The target is the single-stranded DNA-binding protein of Fructobacillus fructosus, or possibly one domain of it. Its site consists mainly of β-strands, flanked by a helix and loops.

Target sequence: MINRVVLTGRLTKDVEVRYTQSGVAVGSFNLAVQRPFKDANGERESDFINAVIWRKAAENFANFTGKGALVAIEGRLQTRN

Starting minibinder, 79 residues: SNAYINVPRAVFAPGPPPTRQELEDALRAVQIMIANADPKDKAELRRLRRLERQLKRALKDGSPVKLKLIKGDDKGPYQ

Predicted structure:
């Protein structure tokens, strides 16, 4: 099945890293993604998108980024219960 | 129950300055991560063609964006 998302945006805050009971790293982050057109006030609104990165990549991402970093991601849209 | 993106790949640079439309949307998200990479990975297409020639030499030339590729997988909590 096709499920693919590509976004560019900026981190709204530092990546949060947590570990599962089995020791797997999980990095949670949020991107501010600008919309391509302006609103009635001439301003571009942003969407705030939650994202997750796993394992060693999570630790590396958190170590090398911070609030305001420019990021491009490719991933899959998922839901959680 | 909220939606999120599970990210097996990201490219980043520290903030700010870029713009010029954030380097033309990070060179079209590194040319859609070089057309959805794989075949045969080749050191992930030679580090996404060295971050597509560092965003075509910072939209010719430029600025000093230092990009890095972070690779993961999309297995989530499963191994």
């Amino acid at each position: 099945m096709i499920n693919r998302v590509v976004l560019t945006g900026r981190l709204t805050k530092d990546v949060e890293v947590r570990y599962t009971q089995s020791g797997v790293a999980v990095g949670s982050f949020n991107l501010a993604v600008q919309r391509p057109f302006k609103d009635a006030n001439g301003e571009r609104e942003s969407d705030f998108i939650n994202a997750v990165i796993w394992r060693k990549a999570a630790e590396n991402f958190a170590n090398f980024t911070g609030k305001g970093a420019l990021v491009a991601i490719e991933g899959r849209l998922q839901t959680r219960n | 129950s909220n939606a999120y993106i599970n990210v097996p790949r990201a490219v980043f640079a520290p903030g700010p300055p870029p713009t010029r439309q954030e380097l033309e949307d990070a060179l079209r998200a590194v040319q859609i991560m070089i057309a959805n990479a794989d075949p045969k990975d080749k050191a992930e297409l030679r580090r996404l063609r060295r971050l597509e020639r560092q965003l075509k030499r910072a939209l010719k030339d430029g600025s000093p964006v230092k990009l890095k590729l972070i690779k993961g997988d999309d297995k989530g909590p499963y191994q």

All structures here are computed, and their implications for binding are estimates that no experiment has checked. Each round alters the template, the best binder so far.

What does Pro77→Asp do to a binder loop that rests on target Trp54? Predicted affinity falls. The variant cannot be placed reliably, but a carboxylate is plausibly a poor partner for the indole ring.

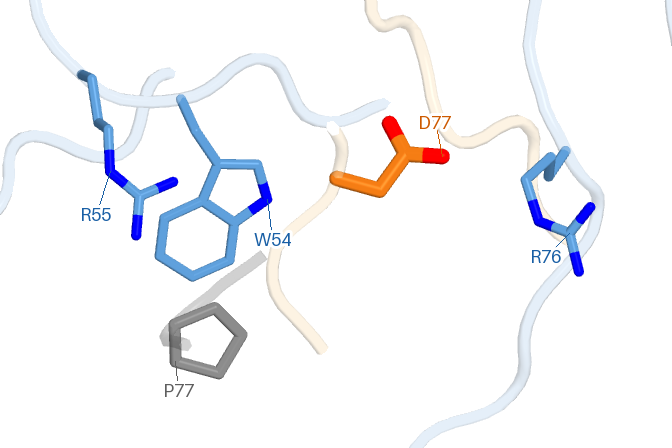
Pro77→Asp laid onto the earlier pose near target Trp54, Arg55 and Arg76, with the old side chain gray, the new one orange and target residues blue. Dashes in these pictures mark polar contacts in a single prediction; the discussion ignores those that don't recur across predictions.

How does Ser1→Asn + Pro16→Trp fare, at loop positions that only graze target Arg80 and Arg10, respectively? The pair is predicted to diminish binding. No dependable pose emerges, and such faint original contacts do not explain the loss.

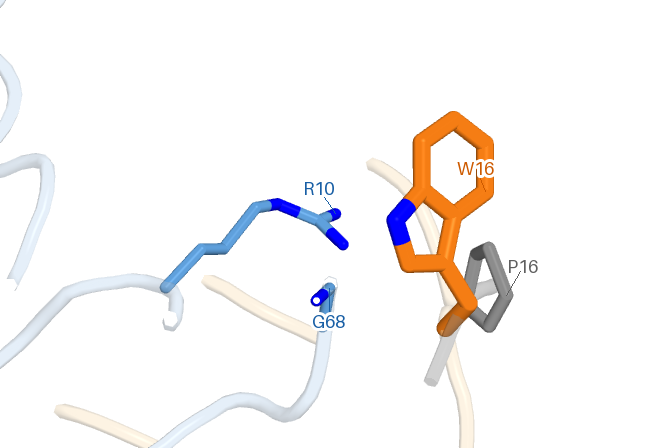
Pro16→Trp near target Arg10 and Gly68.

What follows from Asn2→Glu + Asn6→Arg in the binder's first strand? Asn2 pairs with the backbone of target Arg80; Asn6 pairs with that of Arg76 and hydrogen-bonds to Trp54 and Gln78. The modelled interface improves, and both substitutions enter the template. With the backbone bonds intact, Glu2 adds a salt bridge to target Arg80, while Arg6 lies against Trp54 and Gln78. Binder Asp74 also gains a salt bridge to target Arg76. Charge pairing and packing may both contribute.

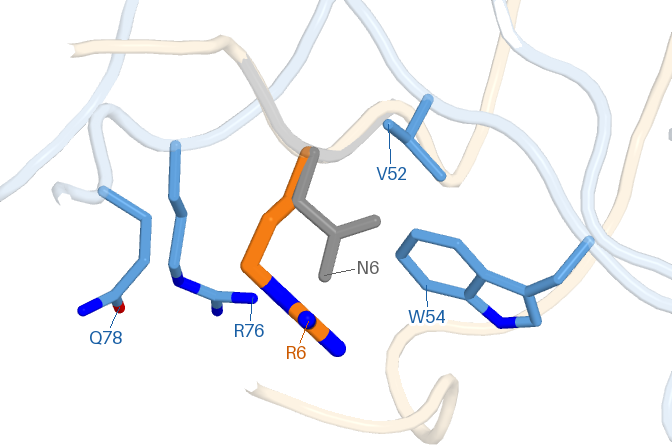
Asn6→Arg among target Val52, Trp54, Arg76 and Gln78.

What does Val7→Ile do where the same strand pairs with target Val52 and touches Ile73? Predicted affinity drops. Isoleucine also reaches target Phe29, Ala51 and Ile53, but the binder's tail loses contact with target Gln78 and Arg80. The extra bulk may shift how the binder sits.

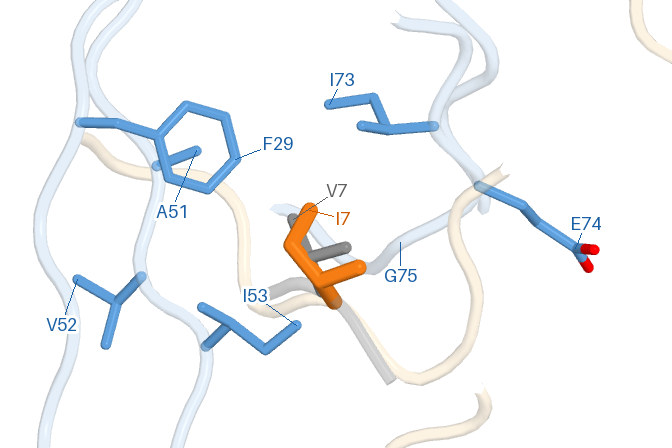
Val7→Ile among target Phe29, Ala51, Ile53 and Ile73.

What happens with Glu2→Asn + Tyr78→Pro, given that Glu2 forms a salt bridge with target Arg80 and Tyr78, in the tail, touches target Gln78? The modelled interface deteriorates. Pro78 settles against target Thr20, Val24, Val26 and Trp54, while the salt bridges to Arg80 and Arg76 disappear. The new packing apparently cannot compensate.

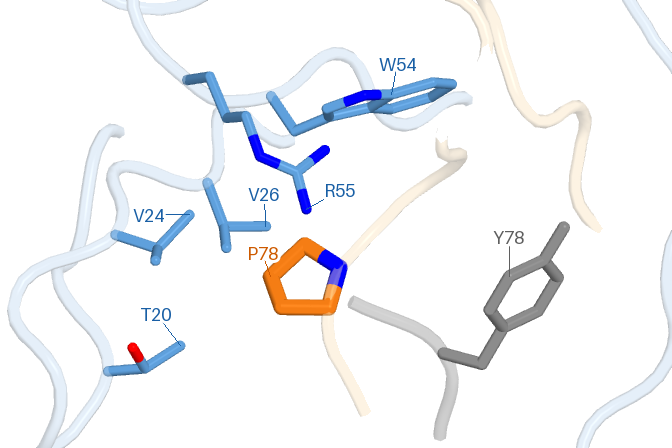
Tyr78→Pro near target Thr20, Val24, Val26 and Trp54, with the old binder laid onto the new pose.

How does the template respond to Arg9→Leu + Gly76→Phe? Strand residue Arg9 makes a salt bridge with target Glu74, and loop residue Gly76 brushes target Trp54 and Arg55. Binding is predicted to diminish. Leu9 keeps the backbone bond to Glu74 and Phe76 meets Trp54. Leaving the acid beside a nonpolar side chain may be costly, as may losing glycine's flexibility.

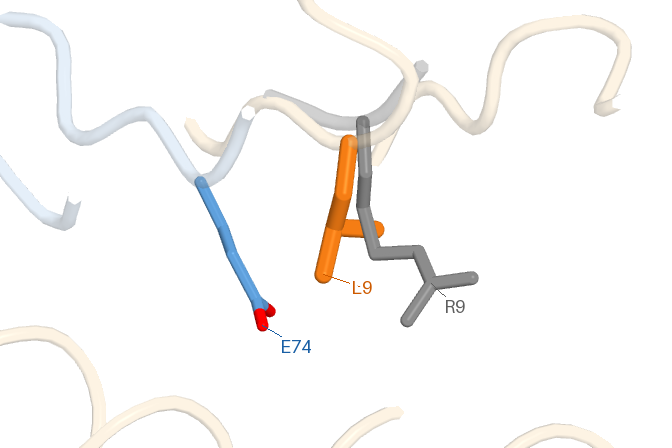
Arg9→Leu beside target Glu74.

What comes of Val7→Gly + Ile70→Tyr, when Val7 contacts target Ile73 and Ile70, in the second strand, contacts Ala57, Asn60 and Phe61 of the target helix? Predicted affinity falls sharply, and the binder's placement becomes uncertain. Glycine removes packing and favors strands poorly, while tyrosine could crowd the helix; either might be responsible.

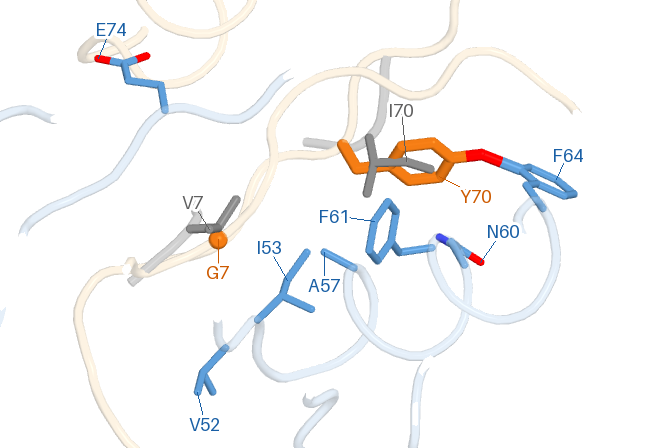
Val7→Gly + Ile70→Tyr with target Val52, Ile53, Ala57, Asn60 and Phe61.

Does Ala3→Asn + Ala13→Val suit the first strand? Ala3 skims target Asn50 and Leu77 through Thr79, and Ala13 pairs with the backbone of target Leu70. The modelled interface worsens. Asn3 now presses against Leu77 and Val13 against Leu70, but the binder's tail releases target Gln78 and Arg80, which may offset those gains.

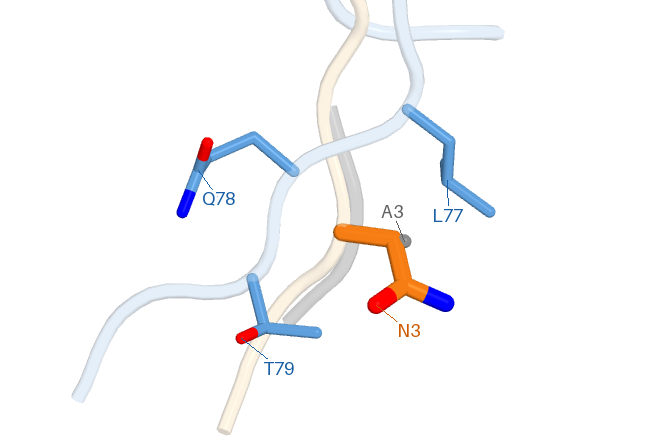
Ala3→Asn beside target Leu77, Gln78 and Thr79.

What is the effect of Tyr4→Gln + Phe12→Ile + Ile70→Met, all in strands? Tyr4 covers target Asn50, Val52, Gln78 and Arg80; Phe12 meets target Phe64, Thr65 and Val71; Ile70 leans on the helix. Together the substitutions are predicted to diminish binding greatly. No trustworthy pose results. Disturbing three packing patches is a likely cause, though their shares are unknown.

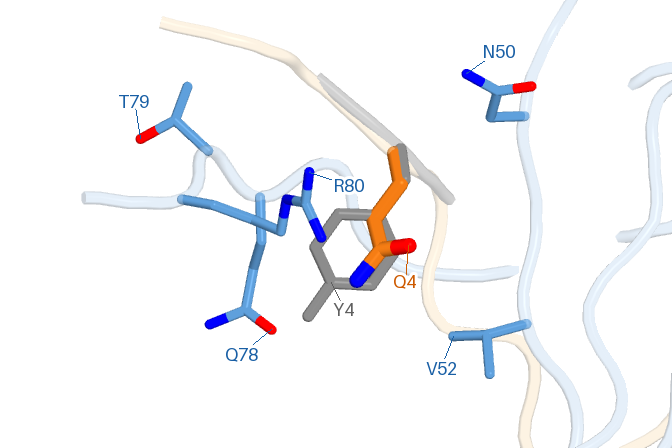
Tyr4→Gln with target Asn50, Val52, Gln78 and Arg80.

Where does Gly15→Ala + Ala29→Pro + Lys75→Asn lead? Among these loop residues, Gly15 scarcely reaches target Arg10, Ala29 grazes target Val6, Thr8 and Ala72, and the Lys75 backbone bonds to target Arg55. Predicted affinity plunges. Without a reliable pose, one can only suspect that removing glycine or adding proline distorts the backbone.

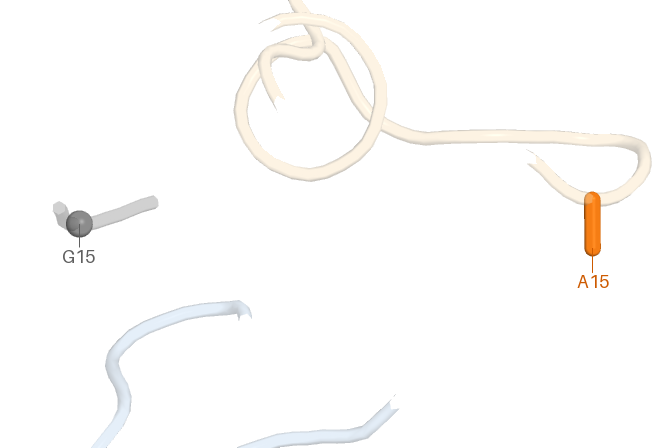
Gly15→Ala laid onto the earlier pose, with no target residue close enough to draw.

How does Pro8→Thr play out in the middle of the first strand, against target Gly75? Predicted affinity rises, and Thr8 joins the template. It keeps that contact and hydrogen-bonds to the backbone of target Glu74 through both main chain and side chain. Proline lacks an amide hydrogen, so threonine probably fills a gap in the strand pairing.

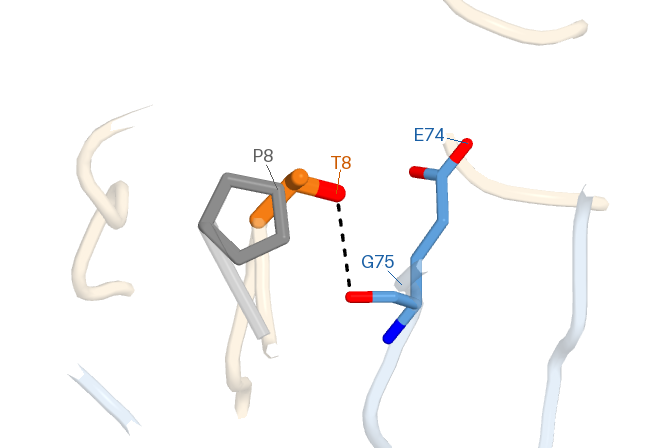
Pro8→Thr beside target Glu74 and Gly75.

What about Tyr4→Leu, replacing a ring that spans target Asn50, Val52 and Gln78 through Arg80? The modelled interface deteriorates severely. Leucine retains the backbone bond to Gln78 but loses packing against Gln78 and Thr79, and binder Glu2 loses its salt bridge. The broad ring seems both to cover this surface and to support the neighboring charge pair.

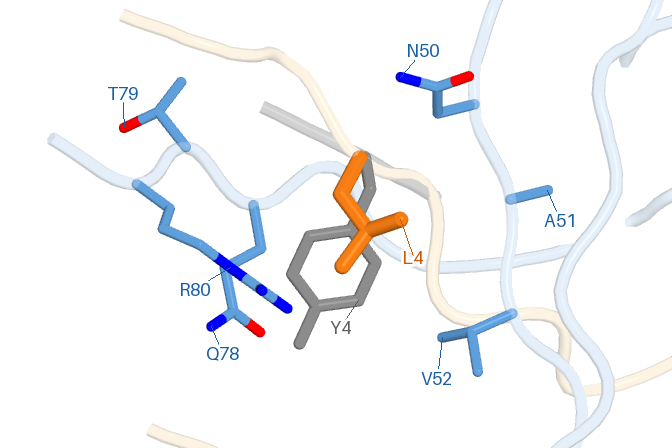
Tyr4→Leu with target Asn50, Val52, Gln78, Thr79 and Arg80.

What does Phe12→Val + Pro14→Gly + Ala26→Phe bring? In the strand, Phe12 contacts target Phe61, Phe64, Thr65 and Val71, and Pro14 just reaches target Ala69; loop residue Ala26 skims target Thr8 and Ala72. The combination is predicted to boost binding and becomes the template. Val12 keeps all those partners except Phe64, Gly14 pairs with the backbone of target Leu70, and Phe26 covers target Thr8 and Leu70 through Ala72. Longer strand pairing and fuller packing are both plausible contributors.

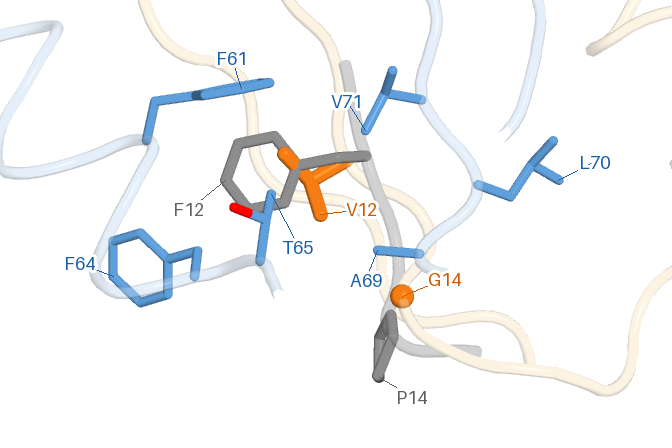
Phe12→Val + Pro14→Gly with target Phe61, Phe64, Thr65, Ala69, Leu70 and Val71.

How does Arg9→Gln fare in place of the salt bridge to target Glu74? Predicted affinity is about the same, so the template keeps Arg9. Glutamine preserves the backbone pairing and adds its own hydrogen bond to Glu74, suggesting that a neutral polar partner is enough.

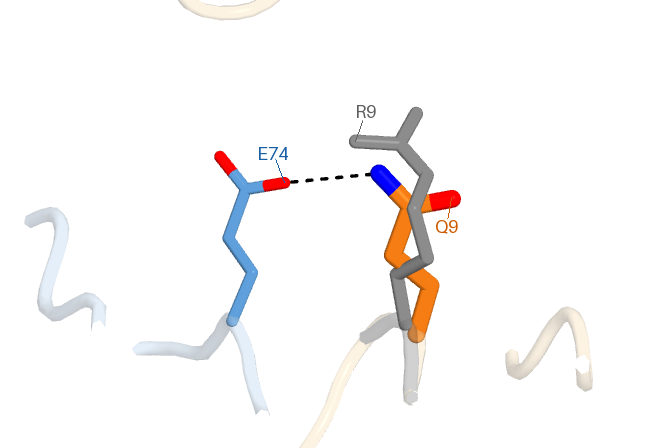
Arg9→Gln beside target Glu74.

What happens when Phe26→Met replaces the ring lying over target Thr8, Leu70, Val71 and Ala72? The modelled interface holds roughly steady, and Phe26 stays. Methionine touches the same residues, so nonpolar bulk appears to matter more here than aromaticity.

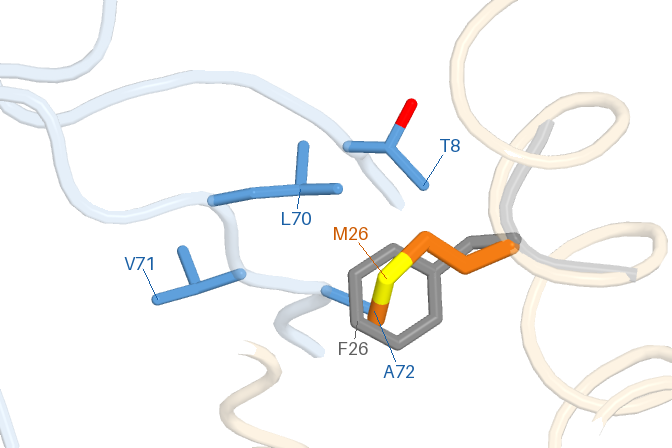
Phe26→Met over target Thr8, Leu70, Val71 and Ala72.

How about Pro77→Phe, where proline rests on target Trp54 and its backbone bonds to Arg55? Predicted binding hardly changes, and the template retains Pro77. Phenylalanine lies against both residues but gives up the hydrogen bond. Taken with the aspartate round, this suggests a preference for nonpolar side chains.

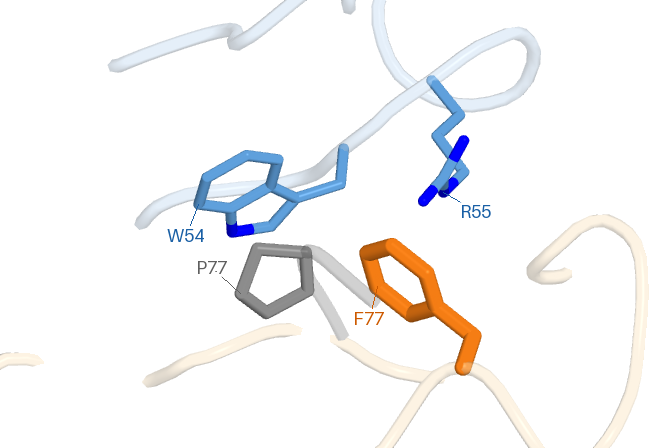
Pro77→Phe near target Trp54 and Arg55, with the old binder laid onto the new pose.

What results from Tyr4→Ser + Val7→Trp? Tyr4 covers target Asn50, Val52 and Gln78 through Arg80, while Val7 nestles among target Phe29, Val52, Ile53 and Ile73. Predicted affinity falls steeply. Ser4 keeps only its backbone bond to target Gln78, and Trp7 reaches target Phe61 but loses the pairing with Val52. Both an uncovered surface and a crowded pocket may be to blame.

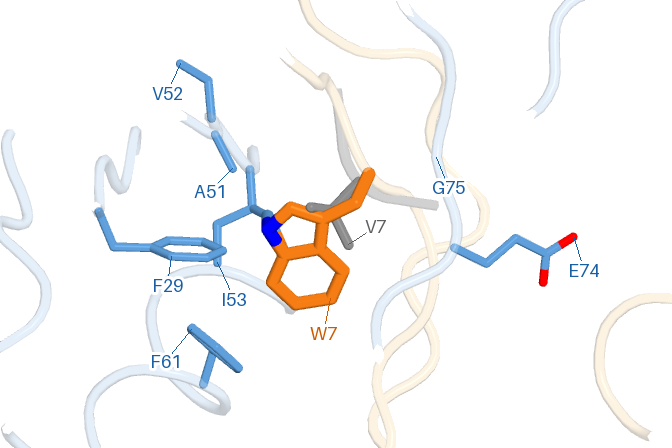
Val7→Trp among target Phe29, Val52, Ile53 and Phe61.

The best design overall carries Asn2→Glu + Asn6→Arg + Pro8→Thr + Phe12→Val + Pro14→Gly + Ala26→Phe. Its interface is modelled with confidence, and it is predicted to bind far better than the starting design.

Final sequence: SEAYIRVTRAVVAGGPPPTRQELEDFLRAVQIMIANADPKDKAELRRLRRLERQLKRALKDGSPVKLKLIKGDDKGPYQ

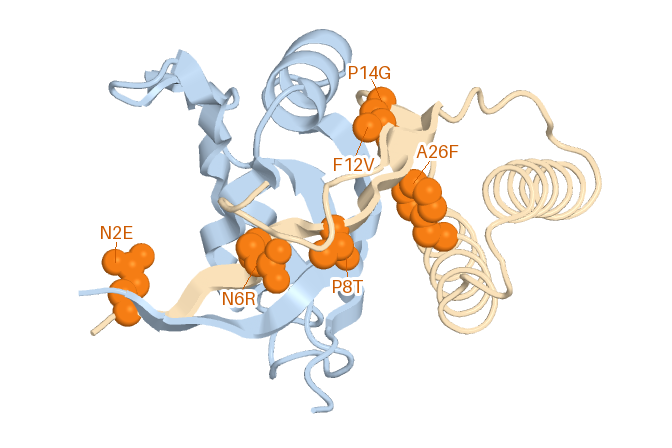
The whole final complex, with the target pale blue, the binder pale orange and side chains that differ from the start as orange spheres.

Against this target, the predictions favor a long binder strand, from positions 2 to 14, that pairs with the target's backbone and is free of proline at 8 and perhaps 14. Along it they favor a broad tyrosine ring at 4, a compact valine at 7, threonine at 8, and a hydrogen-bond donor at 9 for target Glu74. An acid at 2 facing target Arg80 and an arginine at 6 beside target Trp54 are supported as a pair. Binder Ile5, never varied, fills a largely hydrophobic patch, while binder Val12 and Ile70 meet the target helix.

In the binder's loops, the models favor a large nonpolar residue at 26 and a nonpolar one at 77. They disfavor shrinking position 4, enlarging position 7 and placing an acid at 77. Added packing is not expected to help reliably when it comes at the cost of backbone pairing or established contacts elsewhere.